Researcher: The surface this nanobody covers is mostly β-strand, with hydrophobic patches lying among charged side chains. It belongs to a LppX_LprAFG lipoprotein from Halobacteriales.

The target sequence is: MVLVALVLTSGCSFLGGDATPTEPDESPTATSTPTTSPTVTPTATPSEYPAGYSDSGVTDAETALSTHVDTLVDRQSFVVDINGSVAAGNGTRALRQLQSIDVDDERGIVAVNGTSGVERVTYFADGKRYLRVDPPGENNTRYNVTNATLEPRGFAGGGFLAPILTNVTFGGANETETENGTFYAYRSTEVDRSVFPTLFGPSVNPENVTRFEAGIVVDESGIVRRASYQAFVDRGDEQLFVRLDLRTYGIDEATISPPTWLDEAEAQS

The starting nanobody is: QLQLVESGGGLVQAGGSMRLSCAASRNIKNYYMGWHRQAPGKQRELVAKIINGFTEYADSVKGRFTISRDNTKNTVYLQMNSLKVEDTAVYYCAADAPGTIDPYWGQGTQVTVSS

Structure prediction before any mutation:
């Protein structure tokens, strides 16, 4: 079930302080003039690829991840929108985790929606965490209010991106120039199959996963604007198609309206 | 670049049927293909999606519309039955896959359902 993977990704993001690896990227650029045991390297044209990326793939996953997170949390606001779906012979189930943050105003909201509508909302403001839960199949909304510090790094989707950047091998860049800048698209060529329980759920046997595909679209500043993966998962007598998609948008444009239910949440806490 | 060309739209009476086609310029096997529609003055909305035989439909069209694909012809179809005036819209074919910035869109085909 895809819900476990989405929950694990979200949990890692919210717990993260500085979880970014610090391994520097070995850029092919002119920042290095050292003589190595091989002869002095000629001055090369500076790389035009985002940090951790090249014309041939992801070259430093830790740098790619830290650049994405650090760049986003320096912005005024942003949205990370994660969609998952599982298709089976008896229908499709979907889950969406929408994360919106206004870094400057210190407000954040995380909404989790299932096929039947909104299931959970977490709102951060004024040093508090407001939780609303609508259990599926019940008309019984529950609220909780606790003290909590908003952590902007937890909104950047790092928990979703890290296993992809670390365990998937990508092929050469496909560059697209737009009026909004250049985007660099990377598609998977190989994957370390040991990552499949992380990507598709802890009960998944990697040998039952087929036709895995992943892709990353990164902008000039190193923000991952889209990351997605999909595969078929065989579970005994049925086959599932599983897809997860992260999008980053609303940079410096996202706004957050306080939920209408905050007074009710405080009354019940 | 993937290009999508829709065909099959036109005028039909309520209760009638119509089949839309979307021809792709190259292999669509690994694409999540879909149909969307936009009625005058409204936002574009999802109608149906398909990947390798797995399908999803908007509630408003379940039981009336069927999406299908023929990977050997790189074509996606939308069979629309029991058409209602409310189904009047421009219908767009869409294709999405890992590693694309945005979905590819066709230019659209008009469907008009008269009462």
């Amino acid at each position: 079930m895809v819900l476990v993977a989405l929950v694990l990704t979200s949990g890692c993001s919210f717990l993260g302080g500085d979880a970014t690896p610090t391994e520097p990227d070995e850029s092919p650029t002119a920042t290095s003039t050292p003589t190595t045991s091989p002869t002095v390297t000629p001055t090369a044209t500076p790389s035009e690829y985002p940090a951790g990326y090249s014309d041939s793939g992801v070259t430093d996953a830790e740098t790619a991840l830290s650049t994405h997170v650090d760049t986003l949390v320096d912005r005024q606001s942003f949205v990370v929108d994660i969609n998952g779906s599982v298709a089976a012979g008896n229908g499709t189930r979907a889950l969406r985790q929408l994360q919106s943050i206004d870094v400057d105003d210190e407000r954040g909201i995380v909404a989790v929606n299932g096929t039947s509508g909104v299931e959970r909302v977490t709102y951060f403001a004024d040093g508090k965490r407001y939780l609303r839960v609508d259990p599926p199949g019940e008309n019984n909304t529950r609220y909780n209010v606790t003290n909590a510090t908003l952590e902007p790094r937890g909104f950047a989707g790092g928990g979703f991106l890290a296993p992809i950047l670390t365990n998937v091998t990508f092929g050469g860049a496909n560059e697209t120039e737009t009026e909004n800048g250049t985007f660099y698209a990377y598609r998977s060529t190989e994957v370390d199959r040991s990552v499949f329980p992380t990507l598709f759920g802890p009960s998944v046997n990697p040998e039952n996963v087929t036709r895995f595909e992943a892709g990353i679209v990164v902008d000039e500043s190193g923000i991952v604007r889209r990351a997605s993966y999909q595969a078929f998962v065989d579970r005994g007598d049925e086959q599932l198609f599983v897809r997860l998609d992260l999008r980053t948008y609303g940079i410096d444009e996202a706004t957050i309206s306080p939920p209408t239910w905050l007074d009710e949440a405080e009354a019940q806490s | 670049q993937l290009q999508l060309v829709e065909s099959g739209g036109g005028l039909v009476q309520a209760g009638g049927s119509m089949r839309l086609s979307c021809a792709a310029s190259r292999n669509i096997k690994n694409y999540y293909m879909g149909w969307h529609r936009q009625a005058p003055g409204k936002q574009r909305e999802l109608v149906a999606k398909i990947i390798n035989g797995f399908t999803e439909y908007a509630d408003s069209v379940k039981g009336r519309f069927t999406i299908s694909r023929d990977n050997t012809k790189n074509t996606v179809y939308l069979q629309m039955n029991s058409l209602k005036v409310e189904d009047t819209a421009v219908y767009y074919c869409a294709a999405d896959a890992p590693g694309t910035i945005d979905p590819y869109w066709g230019q659209g085909t008009q469907v008009t359902v008269s009462s």

Modeller: Every structure and every effect on binding here is a computer prediction, not a measurement. Residues are numbered sequentially along each chain, without an antibody numbering scheme.

Researcher: With the starting design as the template, what does Ala97→Val + Ile101→Leu do in CDR3?

Modeller: Ala97 grazes the target's Arg226, and Ile101 rests against its Thr176, Phe183 and Val217. Predicted binding is far weaker, so the template stays. No reliable bound arrangement emerges. Valine may add unwelcome nonpolar bulk beside a charged residue, but this variant alone cannot separate the mutations.

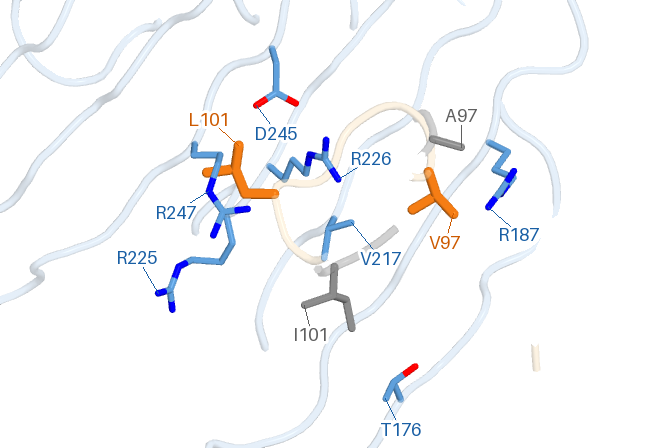
Ala97→Val + Ile101→Leu near target Thr176, Val217 and Arg226, with old side chains gray, new ones orange and target residues blue. Each close-up shows one of several predicted models, with close polar atoms joined by dashes; only those that persist from model to model count as bonds in the text.

Researcher: What about Asp96→Tyr, in the same loop?

Modeller: Asp96 forms salt bridges with target Arg226 and Arg243. With tyrosine, predicted affinity is much lower, and the mutation is dropped. The nanobody cannot be placed with confidence, probably because a bulky neutral ring cannot replace a carboxylate between positive charges.

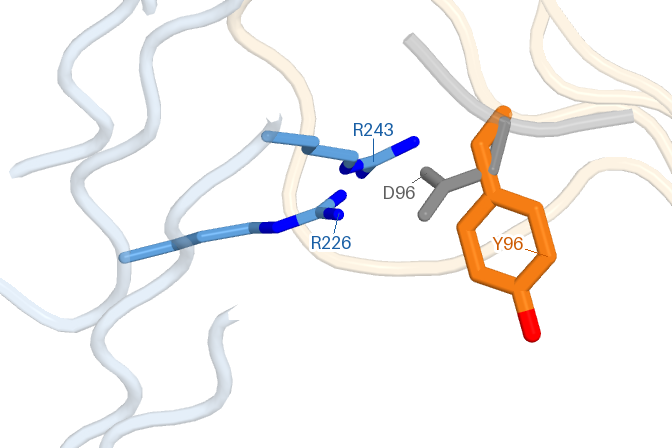
Asp96→Tyr beside target Arg226 and Arg243.

Researcher: And Pro98→Asn?

Modeller: This CDR3 proline lies against target Ala214 and Gln230. The variant has far weaker predicted binding, so proline stays. The new contacts are uncertain, but proline's ring plausibly both fits the surface and restrains the loop, which a flexible, polar asparagine would do poorly.

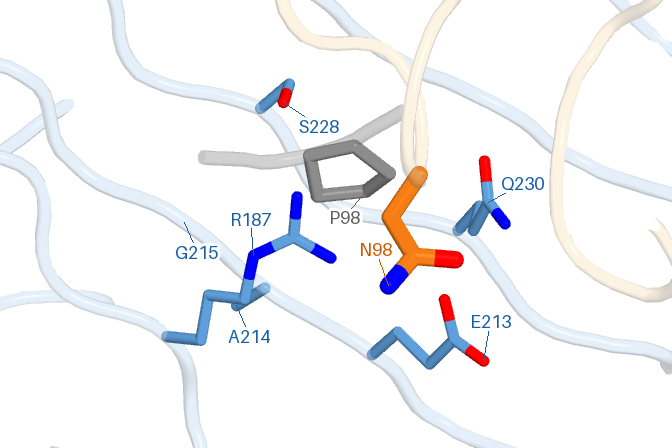
Pro98→Asn with target Ala214, Ser228 and Gln230.

Researcher: How does Ile51→Asp + Thr100→Lys fare?

Modeller: Ile51 in CDR2 touches target Phe241, while Thr100 in CDR3 hydrogen-bonds to target Arg226 through both backbone and side chain. Predicted affinity is far lower, and neither mutation is kept. There is no dependable pose to inspect. Either could be responsible, since one puts a charge against an aromatic ring and the other brings a positive charge toward arginine.

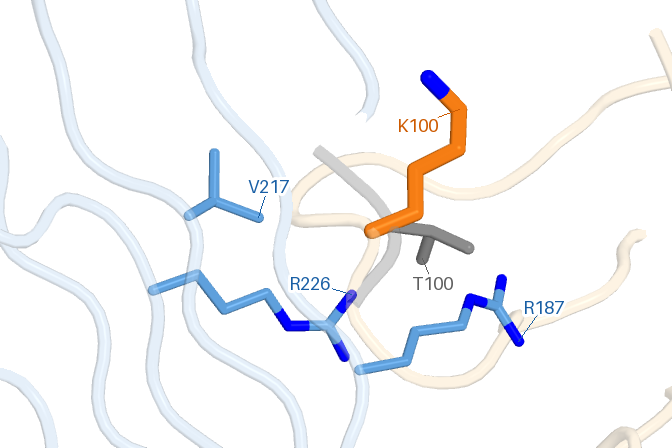
Thr100→Lys near target Arg187, Val217 and Arg226.

Researcher: What happens with Asn52→Tyr + Phe54→Leu in CDR2?

Modeller: Asn52 contacts target Phe232, and Phe54 spreads across the target's Ala87, Ala88, Phe232 and Phe241. Predicted binding is about the same, leaving the template unchanged. Tyr52 reaches target Arg211 and both phenylalanines, while Leu54 keeps the phenylalanines but loses the alanines. A gain at one position may offset a loss at the other.

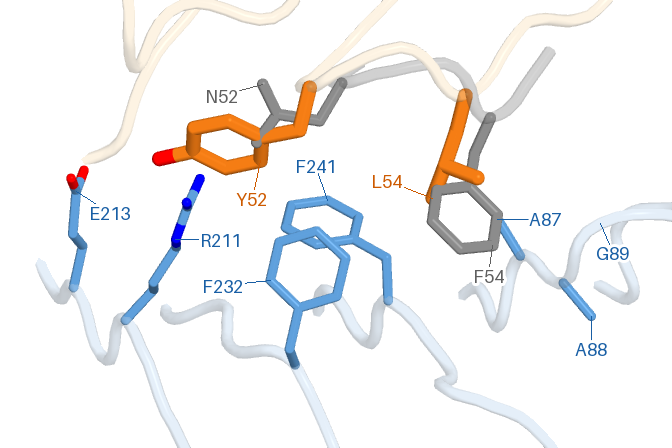
Asn52→Tyr + Phe54→Leu with target Ala87, Ala88, Arg211, Phe232 and Phe241.

Researcher: And Asn52→Met alone?

Modeller: This again replaces the asparagine lying on target Phe232. Predicted binding is weaker, so asparagine remains. Methionine might seem suited to an aromatic neighbour, but the complex is too uncertain for contacts to explain the loss.

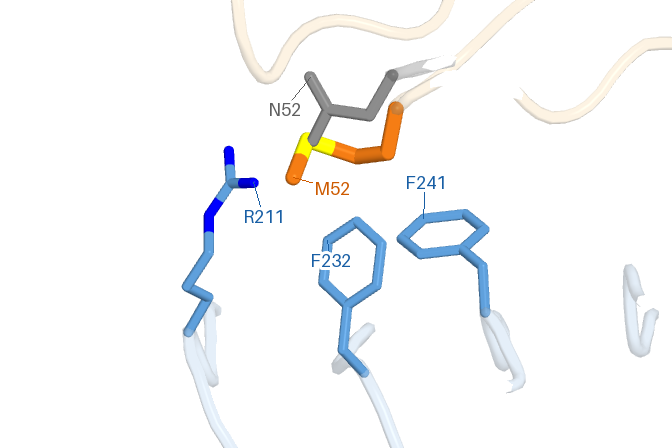
Asn52→Met near target Arg211, Phe232 and Phe241.

Researcher: What does Asn52→Asp + Asp96→Ile give?

Modeller: The old residues supply, respectively, the contact with target Phe232 and the salt bridges to target Arg226 and Arg243. Much lower predicted affinity rules the pair out. No convincing pose is found. Losing the salt bridges is a likely cause, given the result with tyrosine at 96, although Asp52 may contribute.

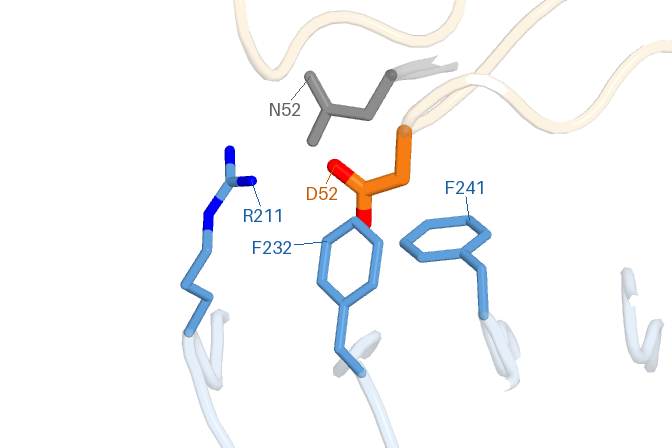
Asn52→Asp beside target Arg211, Phe232 and Phe241.

Researcher: In CDR1, what about Tyr32→Ile?

Modeller: Tyr32 leans on target Arg243. Predicted binding is stronger with isoleucine, and this variant becomes the template. Ile32 retains that contact and also meets target Phe241. A compact, branched hydrocarbon seems to fit the edge of the aromatic patch better than the long phenol does.

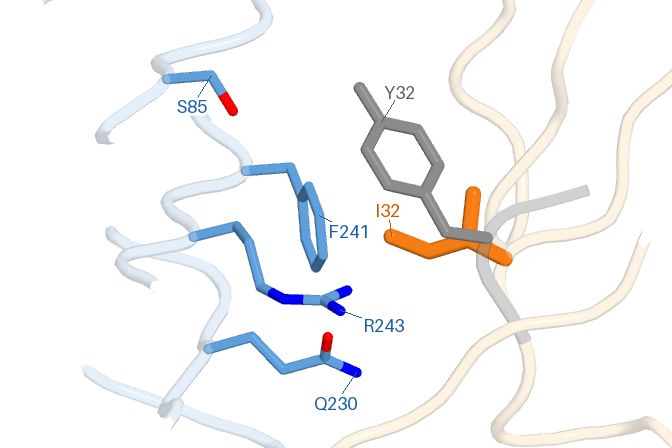
Tyr32→Ile with target Phe241 and Arg243.

Researcher: How does Ile101→Glu do on that template?

Modeller: Here Ile101 sits against target Thr176, Phe183 and Val217, with a backbone hydrogen bond to target Arg247. Predicted affinity comes out far lower, and glutamate is discarded. Its placement is unresolved, but burying a carboxylate on this largely hydrophobic patch is probably costly, even with arginines nearby.

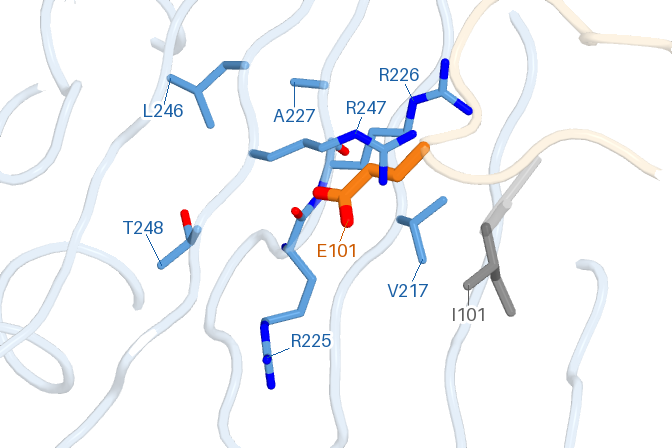
Ile101→Glu among target Val217, Arg225, Arg226 and Arg247.

Researcher: And Asn52→Arg?

Modeller: In this template, Asn52 hydrogen-bonds to target Arg211 as well as touching target Phe232. There is little change in predicted binding, so the template holds. Arg52 keeps the Phe232 contact and forms a salt bridge with target Glu213, but it lies against the like-charged Arg211. The binder's Asn30 also loses its hold on Glu213, so gains and losses may cancel.

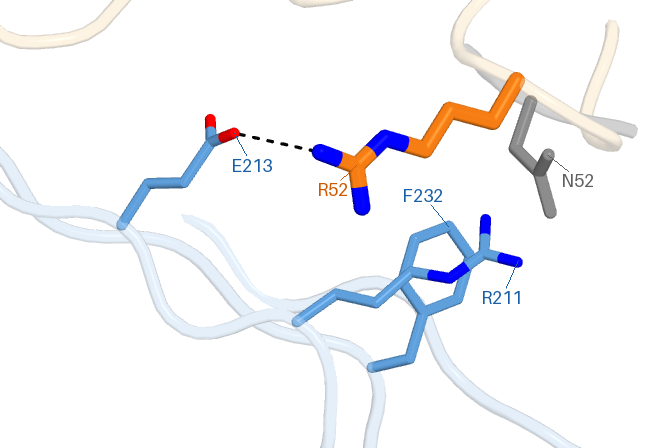
Asn52→Arg with target Arg211, Glu213 and Phe232.

Researcher: What comes of Ala97→Thr + Ile101→Leu?

Modeller: Ala97 only brushes target Arg226 and Arg243, while Ile101 covers the target's Thr176, Phe183 and Val217 and bonds to its Arg247. Predicted affinity is far higher, and both mutations enter the template.

Thr97 hydrogen-bonds to target Glu213 and makes a backbone hydrogen bond to Arg226. Leu101 keeps its predecessor's contacts except Thr176. Elsewhere in the binder, Pro98 gains contact with target Ser228, Thr100 loses its side-chain bond to Arg226, and Asp102 loses a salt bridge to Arg247.

Threonine resembles valine in shape, so the contrast with Ala97→Val + Ile101→Leu suggests that its hydroxyl matters, though that earlier variant also still has Tyr32.

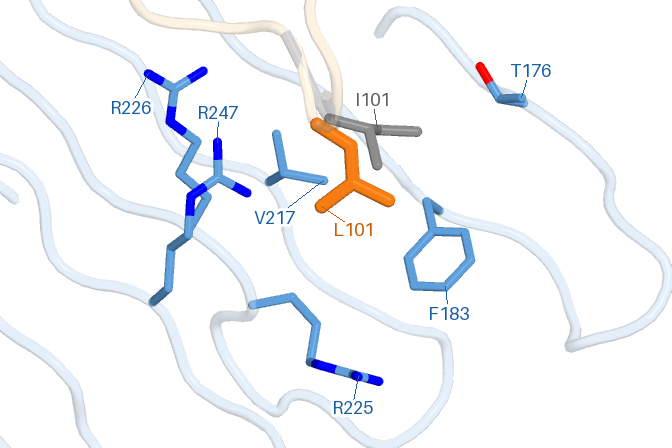
Ile101→Leu near target Thr176, Phe183, Val217 and Arg247.

Researcher: What does Gly53→Lys do in CDR2?

Modeller: Gly53 makes no lasting contact with the target. The variant shows stronger predicted binding and becomes the template. Lys53 only skims target Gln239, which hardly explains the gain.

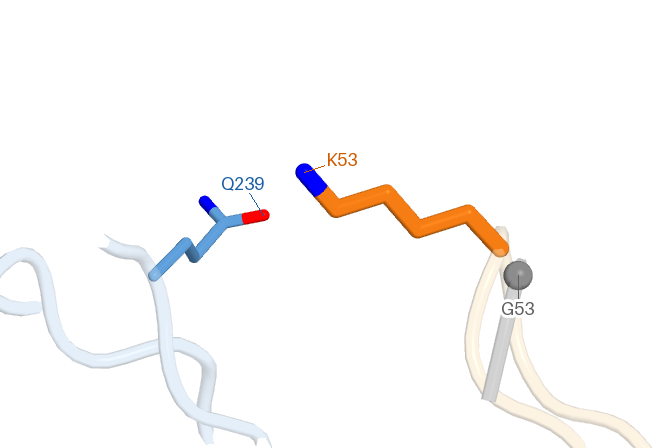
Gly53→Lys beside target Gln239.

Researcher: What if Leu101→Ile restores the original residue in CDR3?

Modeller: Leu101 lies on target Phe183 and Val217, with the backbone bond to target Arg247. Predicted affinity is essentially unchanged, and leucine stays. Isoleucine preserves those contacts and adds target Arg225. Since either side chain serves, the large gain from Ala97→Thr + Ile101→Leu most likely comes from Thr97.

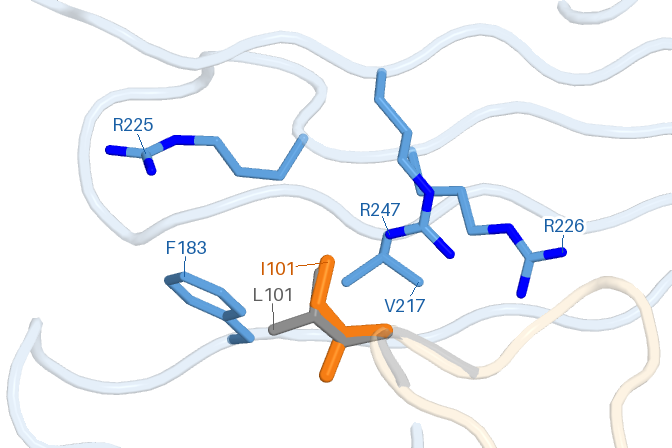
Leu101→Ile with target Phe183, Val217, Arg225 and Arg247.

Researcher: How does Asn30→Trp fare in CDR1?

Modeller: Asn30 hydrogen-bonds to target Arg211 and Glu213, with a backbone bond to target Gln230. Predicted binding stays about level, and the mutation is not adopted. Trp30 keeps the backbone bond and rests on target Arg211 and Phe232. That packing may compensate for the lost side-chain bonds and for other losses: binder Lys29's backbone bond to Arg211 and binder Ile51's contact with Phe232.

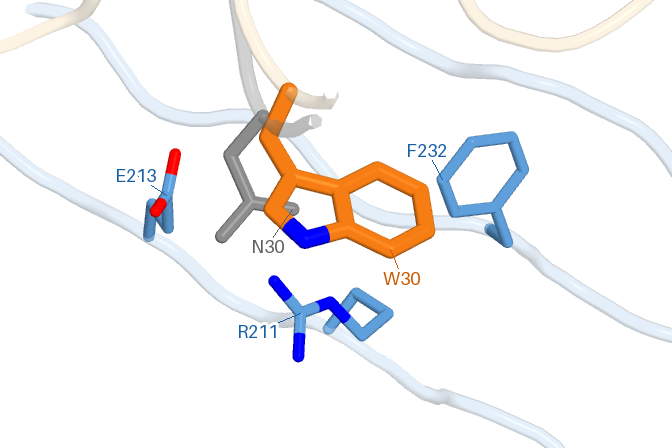
Asn30→Trp near target Arg211, Glu213 and Phe232.

Researcher: Which design is best overall?

Modeller: It carries Tyr32→Ile + Gly53→Lys + Ala97→Thr + Ile101→Leu. Its predicted binding is far stronger than the starting design's, and its interface is modelled with confidence.

Its sequence is: QLQLVESGGGLVQAGGSMRLSCAASRNIKNYIMGWHRQAPGKQRELVAKIINKFTEYADSVKGRFTISRDNTKNTVYLQMNSLKVEDTAVYYCAADTPGTLDPYWGQGTQVTVSS

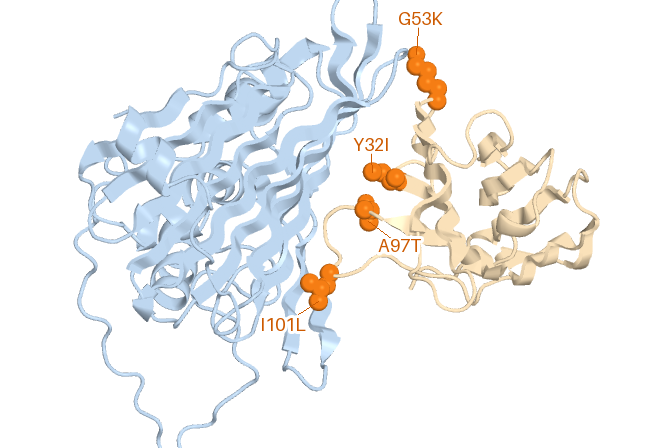
The whole final complex, with the target pale blue, the binder pale orange and side chains that differ from the start as orange spheres.

Researcher: What does this target want from a binder?

Modeller: The predictions favor a CDR3 matched to the mixed surface: Asp96 between target Arg226 and Arg243, Thr97 offering a hydroxyl to target Glu213, Pro98 against target Ala214 and Gln230, and leucine or isoleucine at 101 over target Phe183 and Val217. They also favor hydrophobic cover for target Phe232 and Phe241, supplied between them by the binder's Ile32, Ile51 and Phe54. Lysine at binder position 53 helps for unclear reasons.

Binder positions 30 and 52 accept some larger residues without benefit, though methionine at 52 is disfavored. The predictions argue against removing the acid at 96, exchanging Pro98 for asparagine or putting an acid at 101. Valine at 97, aspartate at 51 and lysine at 100 are also suspect, but each appears only alongside another mutation.